Interviewer: The target is a putative PIN family toxin component of a toxin-antitoxin system from Polynucleobacter: MTDIKPRLVLDTNVILDLLVFKDPTAEPIRLLLDAKLVDAVRSEASMLELIDVIQRPTFKLNQEEQAMILQAWKSVTRLLENAAMEPAPFTCRDLDDQVFLDMAYSIRPAMLLSKDLLVLELGAIAKTHGVEISNQYDRLQTLLG

The starting minibinder is: DFFRGLTSDEFMELYKFGRRMERALAAAPPGSPAAEEEERRQRRELRELMAELRRRMEERERAAAQ

This is the structural model for those sequences.
Amino acid sequence: MTDIKPRLVLDTNVILDLLVFKDPTAEPIRLLLDAKLVDAVRSEASMLELIDVIQRPTFKLNQEEQAMILQAWKSVTRLLENAAMEPAPFTCRDLDDQVFLDMAYSIRPAMLLSKDLLVLELGAIAKTHGVEISNQYDRLQTLLG
Amino acid sequence: DFFRGLTSDEFMELYKFGRRMERALAAAPPGSPAAEEEERRQRRELRELMAELRRRMEERERAAAQ
Repeated sequence: MTDIKPRLVLDTNVILDLLVFKDPTAEPIRLLLDAKLVDAVRSEASMLELIDVIQRPTFKLNQEEQAMILQAWKSVTRLLENAAMEPAPFTCRDLDDQVFLDMAYSIRPAMLLSKDLLVLELGAIAKTHGVEISNQYDRLQTLLG
Repeated sequence: DFFRGLTSDEFMELYKFGRRMERALAAAPPGSPAAEEEERRQRRELRELMAELRRRMEERERAAAQ
């Protein structure tokens, strides 16, 4: 077995599919995280967004449920310290998503999973900088296969 | 309930609209005609987004019934 784990960033939408909606299409991601076969990261800014999202009344999650979701995410990721963050040399038109591009760039070579079309449109330039952007939740599982 | 029928994509679309709305309203001087016009624009756009999300939800329900 190689000692090299693929590096992974999930945008908030993908995290919601995994931990809140529990979408069956996210099962490949869950299996890799639980088996510790990927090096998935979180950052302070991405955690603040996740916190802001899940506290919105639309999810009807009480405080304990919100804490469980945050703890589950922390348990399968490592913190990318702000001091280790580098701005990516490519910019998303939706500035709220730039943090995920910067995270993936900082830990390159890495994969960023996102369903956001404005993030996905950066795929070609991101690839020249060591970042693969994909909306295929089984992409890493297939590559590790 | 309307929100229970949203996909994660649709929820994030609505959430991001709210964030953009908050920023746009904060940029306008409080109580000015520009702030009032911006507030009206944001309410209209929100109604349009909600109507579109409802149409998508109804379409999914029809497809699932077939």

Designer: Every structure and every effect on binding described here comes from computation, not experiment.

Interviewer: In the binder, loop residue Phe3 rests on the target's Thr58, and Phe11, in the first helix, lies against its Leu16, Val53, Thr58 and Phe59. Is binding lower or higher after F3L with F11H?

Designer: Lower, by prediction, so the starting design remains the reference, our best so far. Leu3 still meets Thr58, while His11 trades Leu16, Val53 and Thr58 for the target's Phe21, keeping Phe59. Reduced hydrophobic contact could be responsible, but neither mutation can be singled out.

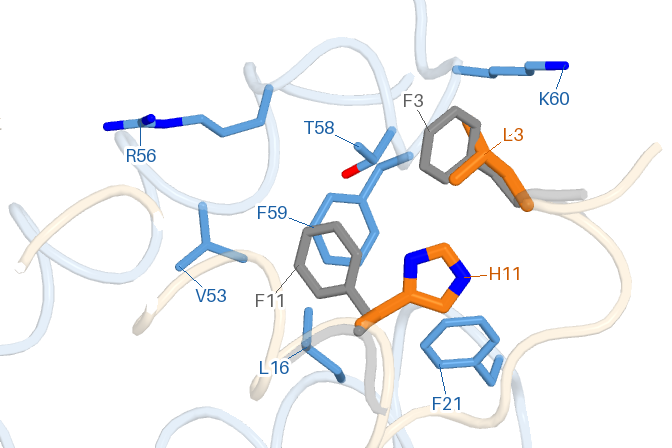
F3L and F11H, with old side chains gray, new ones orange, and target residues including Leu16, Phe21, Thr58 and Phe59 blue. The close-ups each come from a single predicted structure, whose polar contacts are dashed; a bond that most other predictions lack is treated as absent in the text.

Interviewer: On the binder's first helix, Lys16 forms salt bridges with the target's Asp94, Asp97 and Asp116, and Arg23 with its Asp96. Is K16N with R23N likely to strengthen binding?

Designer: No, it is predicted to weaken it greatly, and no reliable bound arrangement emerges. Short, neutral asparagines presumably cannot replace long, positive side chains at this acidic patch, though their shares of the loss are unknown.

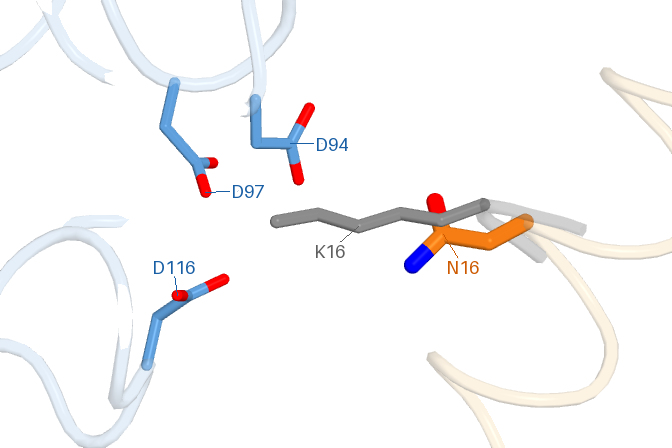
K16N beside the target's Asp94, Asp97 and Asp116.

Interviewer: Ser8, early in that helix, hydrogen-bonds to the target's Asn13, Asp17 and Lys115 and touches its Phe21. Does S8I give the target a stronger partner?

Designer: No, a much weaker one in the model, with no dependable placement. Isoleucine removes the hydroxyl and adds branched bulk, probably a poor fit among these polar groups.

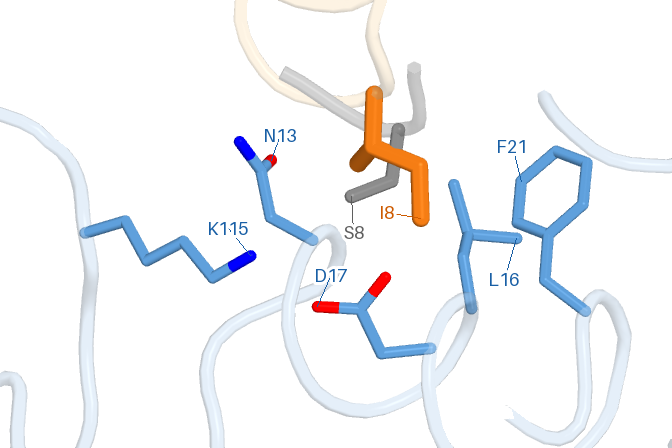
S8I with the target's Asn13, Asp17, Phe21 and Lys115.

Interviewer: T7Y with S8R changes that same serine and the loop threonine before it, which grazes the target's Phe21. Is this version a better binder than the reference?

Designer: No, it is predicted to be far poorer, and the complex is again uncertain. Arginine can hydrogen-bond, but it is long and would bring positive charge near the target's Lys115. Position 8 may need something small, although Tyr7 could also contribute.

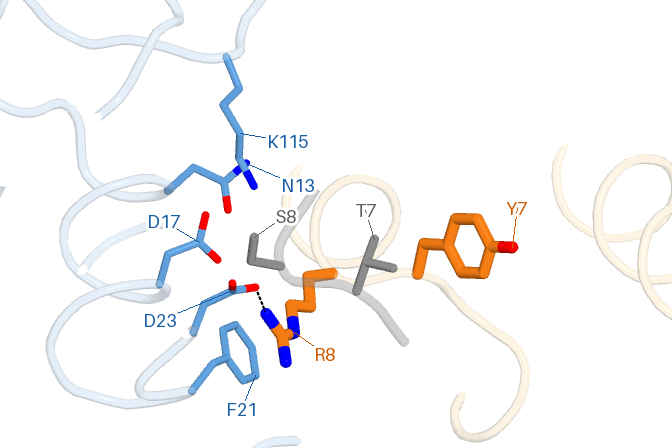
T7Y and S8R near the target's Asn13, Asp17, Phe21 and Lys115.

Interviewer: The binder's Asp9, also helical, hydrogen-bonds to the target's Asn13 and lies against its Lys115 in a salt bridge. Does D9S push affinity up or down?

Designer: Up, in the prediction, and D9S enters the reference. Ser9 hydrogen-bonds to both Asn13 and Lys115, while the binder's Met12 loses touch with the target's Val53. The salt bridge appears dispensable. Perhaps a small, neutral hydroxyl suits a target surface already rich in aspartates.

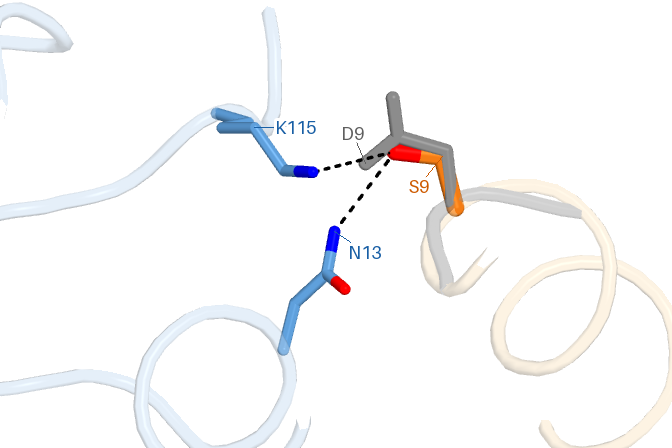
D9S with the target's Asn13 and Lys115.

Interviewer: S9P replaces that new serine, with its bonds to the target's Asn13 and Lys115. Is it an upgrade?

Designer: No, a predicted downgrade. Pro9 merely leans on Lys115. The binder's Ser8 also loses its bond to Lys115 and switches to the backbone of Asn13. Proline cannot donate a hydrogen bond and constrains the backbone, which probably disturbs this polar network.

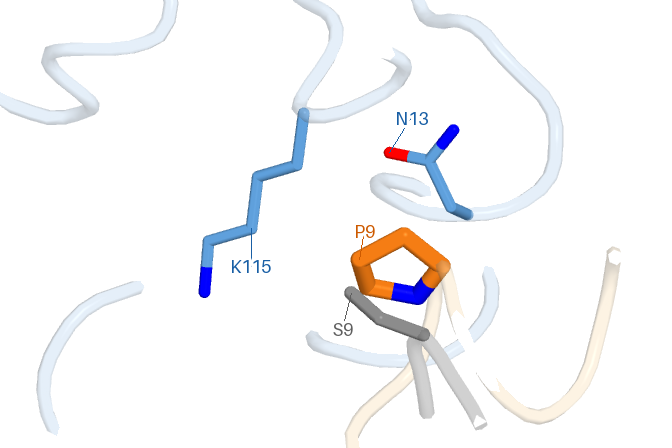
S9P beside the target's Asn13 and Lys115.

Interviewer: Tyr15, midway along the binder's first helix, hydrogen-bonds to the target's Asp52 and nestles against Asp52, Val53 and Arg56. Is binding lower or higher after Y15N?

Designer: Much lower, as computed, with no trustworthy docking. Asparagine is polar too, but probably lacks both the ring's broad surface and the reach to Asp52.

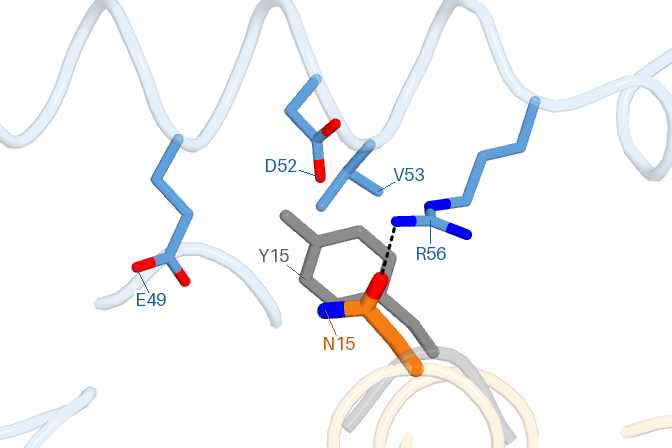
Y15N with the target's Glu49, Asp52, Val53 and Arg56.

Interviewer: Back at the binder's Phe11, against the target's Leu16, Val53, Thr58 and Phe59, is F11Q likely to strengthen binding?

Designer: No, it is predicted to be about neutral, so the reference stands. Gln11 gives up those contacts and settles against the target's Phe21. Despite appearances, a large hydrophobic ring seems unnecessary here.

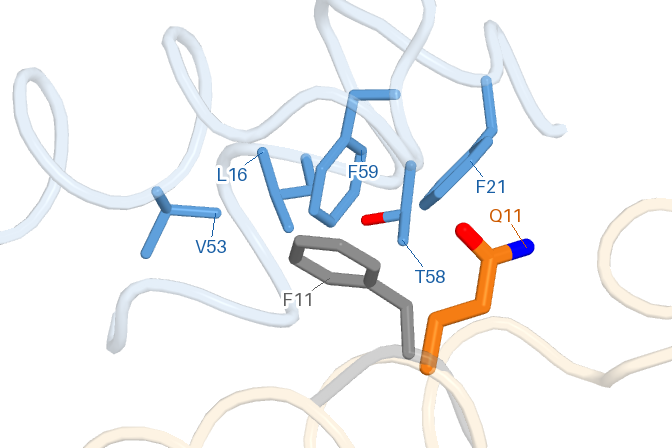
F11Q among the target's Leu16, Phe21, Val53, Thr58 and Phe59.

Interviewer: Does F11H alone, replacing the same phenylalanine on that largely hydrophobic patch, give the target a stronger partner?

Designer: Yes, a stronger one by prediction, and it joins D9S in the reference. His11 touches the target's Phe21, Thr58 and Phe59, and the binder's Met12 regains Val53. The binder's Arg4 leaves the like-charged target Lys60, though its Arg19 approaches the target's Arg56. Histidine may reach Phe21 as glutamine does while keeping a ring against Phe59. The earlier loss with F11H could therefore reflect F3L, or having Asp9 in place of Ser9.

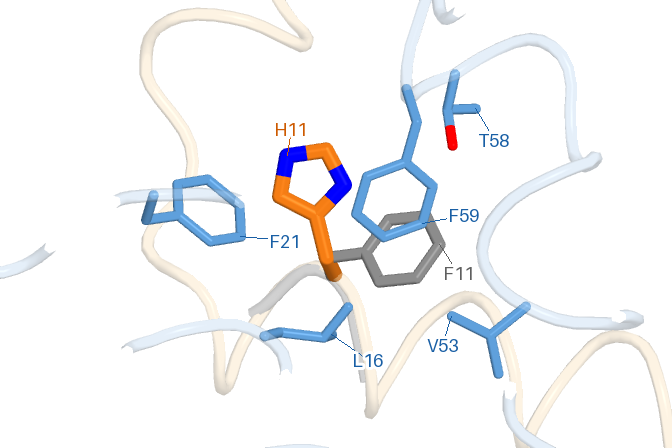
F11H among the target's Leu16, Phe21, Val53, Thr58 and Phe59.

Interviewer: Met50, in the binder's second helix, has no lasting contact with the target. Is the M50L version a better binder?

Designer: No, the predictions put them on par, and Met50 stays. Leu50 also sits away from the target, and this hydrophobic swap probably changes little.

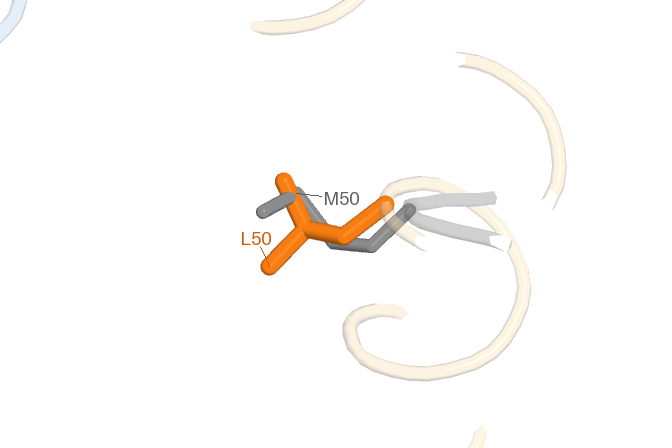
M50L, with no target residue near enough to draw.

Interviewer: Neither Gly18 in the binder's first helix nor Leu46 in its second holds a contact with the target. Does G18Q with L46E push affinity up or down?

Designer: Up, as modelled, and both go into the reference. Gln18 just brushes the target's Arg56, and Glu46 stays clear of the interface. The binder's Tyr15 gains the target's Glu49, while His11 lets go of Thr58. Replacing glycine may steady the helix, but the contacts explain little and neither mutation can take the credit alone.

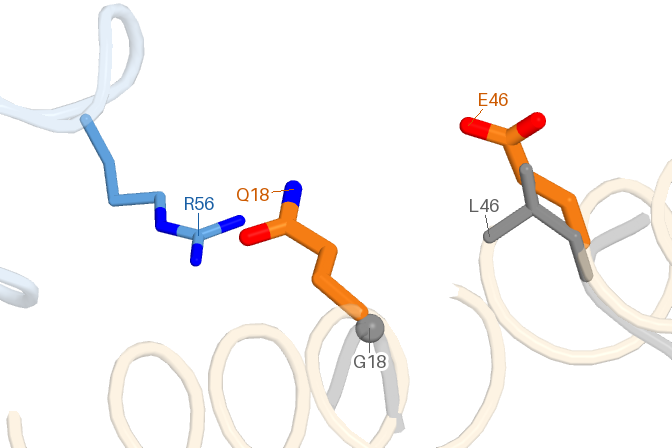
G18Q and L46E, with the target's Arg56.

Interviewer: The binder's Leu6, in the opening loop, and Pro33, in the second helix, make no consistent target contact. Is L6F with P33A an upgrade?

Designer: No, it is computed to be a downgrade. Phe6 skims the target's Phe21, Ala33 makes no contact, and the binder's His11 recovers the target's Thr58. None of that explains the loss.

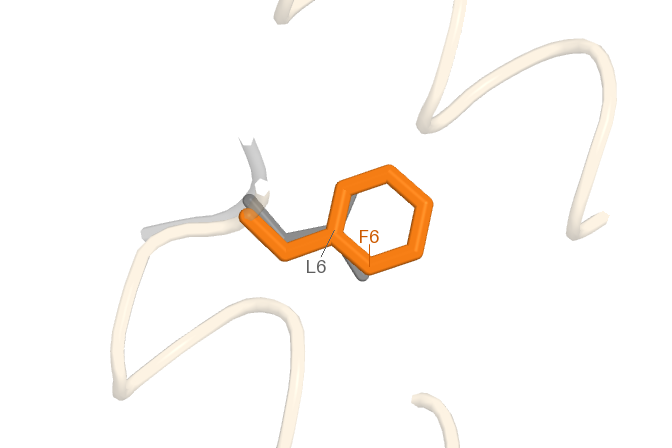
L6F, with no target residue close enough to show.

Interviewer: Ala28 sits in the loop between the binder's helices, off the interface. Is binding lower or higher after A28L?

Designer: Neither; the prediction is essentially the same, so it is not kept. Leu28 remains off the interface. The binder's Arg19 exchanges its salt bridge with the target's Asp52 for bridges with Glu49 and Asp96, moving away from Arg56. These acidic partners may be roughly interchangeable.

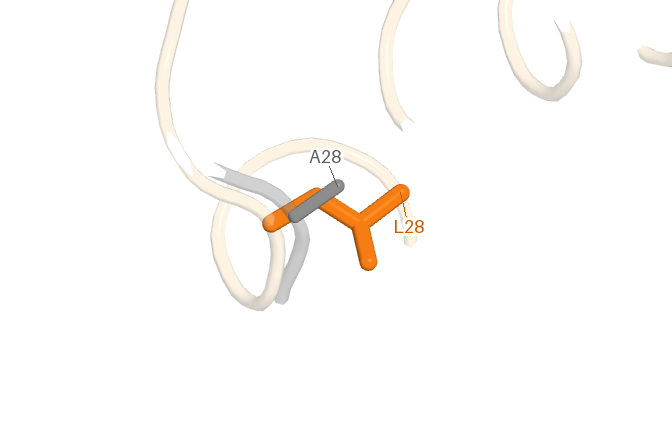
A28L, with no target residue near enough to appear.

Interviewer: In the reference, the binder's Arg19 pairs with the target's Asp52, close to its Arg56, and Arg23 pairs with its Asp96. Is R19Q with R23L likely to strengthen binding?

Designer: No, the model suggests it weakens it. Gln19 only glances off Asp52, Arg56 and Asp96, Leu23 holds no contact, and the binder's Tyr15 loses the target's Glu49. The lost salt bridges probably outweigh any relief from repulsion by Arg56, though I cannot say which arginine matters more.

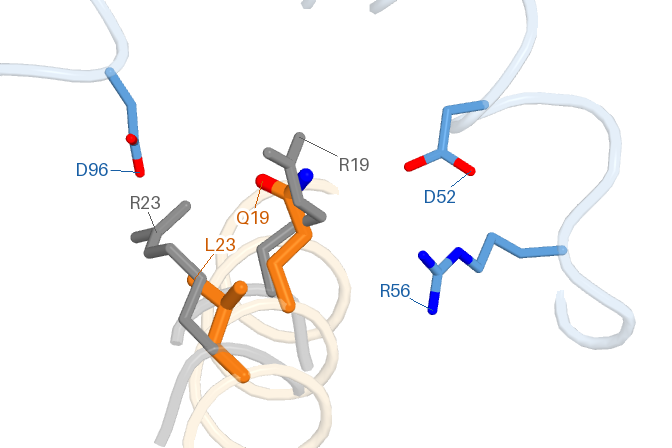
R19Q and R23L with the target's Asp52, Arg56 and Asp96.

Interviewer: Ala24, late in the binder's first helix, does not engage the target. Does A24R give it a stronger partner?

Designer: No, an equivalent one by prediction, and the reference is unchanged. Arg24 finds no steady partner, suggesting that positive charge helps only where it reaches the target's acids.

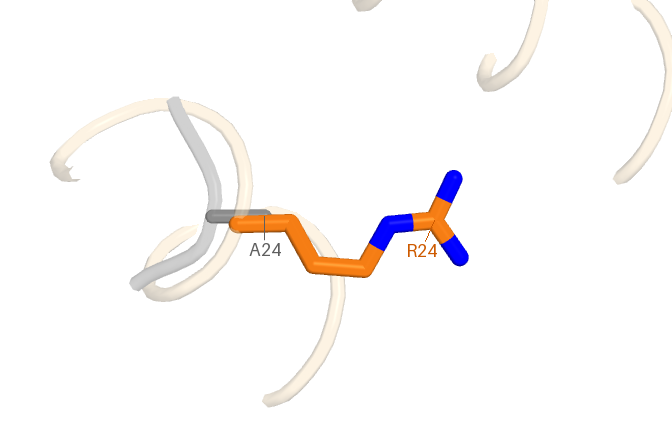
A24R, with no target residue within drawing range.

Interviewer: Now L6F alone, at that loop leucine with no regular target contact. Is this version a better binder?

Designer: No, it is predicted to be poorer. Again Phe6 skims the target's Phe21 and the binder's His11 picks up Thr58. L6F is thus enough to cause a loss without P33A. The larger ring might disturb the loop, but the contacts do not show why.

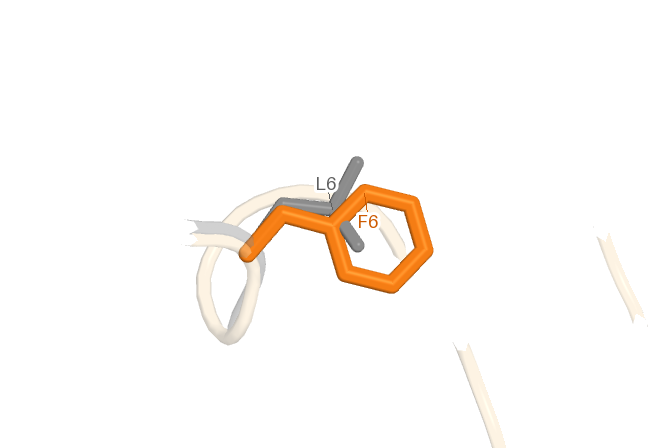
L6F on its own, with no target residue close enough to draw.

Interviewer: The binder's Met12, in the first helix, fits against the target's Thr12, Asn13, Leu16 and Val53, and Arg23 bridges to its Asp96. Does M12A with R23L push affinity up or down?

Designer: Sharply down in the prediction, leaving no credible bound structure. Alanine would leave methionine's space largely empty. R23L was part of a milder loss earlier, which casts suspicion on M12A without isolating it.

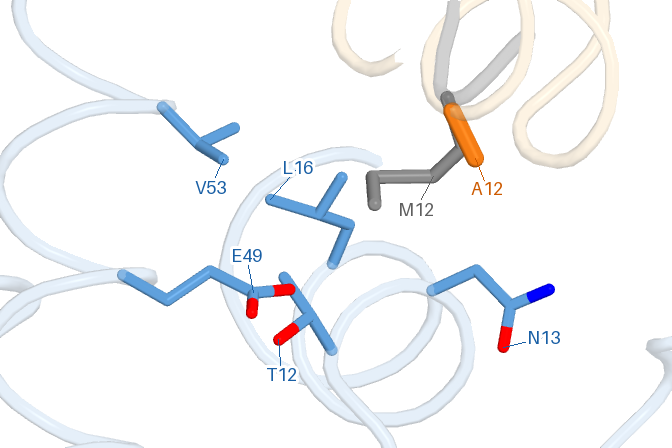
M12A with the target's Thr12, Asn13, Leu16 and Val53.

Interviewer: M12Q alone replaces the same methionine between the target's Thr12, Asn13, Leu16 and Val53. Is it an upgrade?

Designer: No, a large predicted downgrade. Gln12 keeps only Asn13. The binder's Ser8 also loses its bond to Asn13, and Tyr15 its contact with the target's Glu49. Since glutamine is about as long as methionine, the site probably needs hydrophobic character as well as reach.

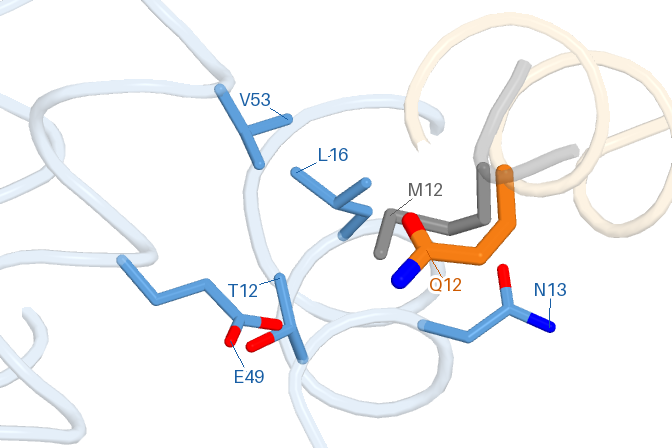
M12Q with the target's Thr12, Asn13, Leu16 and Val53.

Interviewer: Glu36, on the binder's second helix, has no persistent target contact. Is binding lower or higher after E36R?

Designer: Neither, as computed, so Glu36 stays. Arg36 makes no contact either, and although the binder's Tyr15 slips off the target's Glu49, the charge reversal seems too remote to matter.

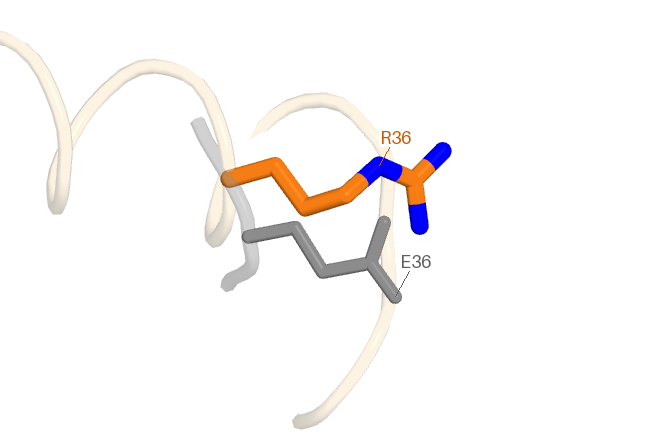
E36R, with no target residue close enough to include.

Interviewer: Which design is best overall?

Designer: The one carrying D9S, F11H, G18Q and L46E, predicted to bind far better than the start, with a confidently modelled interface: DFFRGLTSSEHMELYKFQRRMERALAAAPPGSPAAEEEERRQRREERELMAELRRRMEERERAAAQ

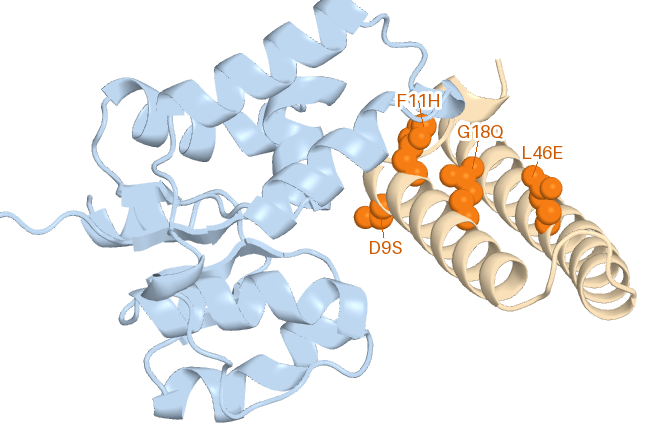
The whole final complex, with the target pale blue, the binder pale orange and side chains that differ from the start as orange spheres.

Interviewer: What does this target want from a binder?

Designer: The predictions favor an interface carried by the first helix, where Ser8, Met12 and Tyr15 each suffer badly when replaced alone. They favor a small hydrogen-bonding side chain at position 8 for the target's Asn13, Asp17 and Lys115, a long hydrophobic one at 12 for its Leu16 and Val53, and a hydroxyl-bearing ring at 15 for its Asp52, Val53 and Arg56. Serine does best of those tried at 9, by the target's Asn13, and histidine at 11, against its Phe21 and Phe59.

Farther along, they favor keeping the binder's Lys16, Arg19 and Arg23 opposite the target's aspartates, although that evidence comes from paired mutations. The binder's Glu22 pairs with the target's Arg56 and Phe3 covers its Thr58, but neither is tested alone. Gln18 and Glu46 are favored as a pair.

They disfavor bulk at binder position 8, proline at 9, a polar replacement at 12, a short side chain at 15, phenylalanine at 6, and stripping positive charges that face the target's acids. Single mutations away from the interface, at 24, 28, 36 and 50, make little predicted difference.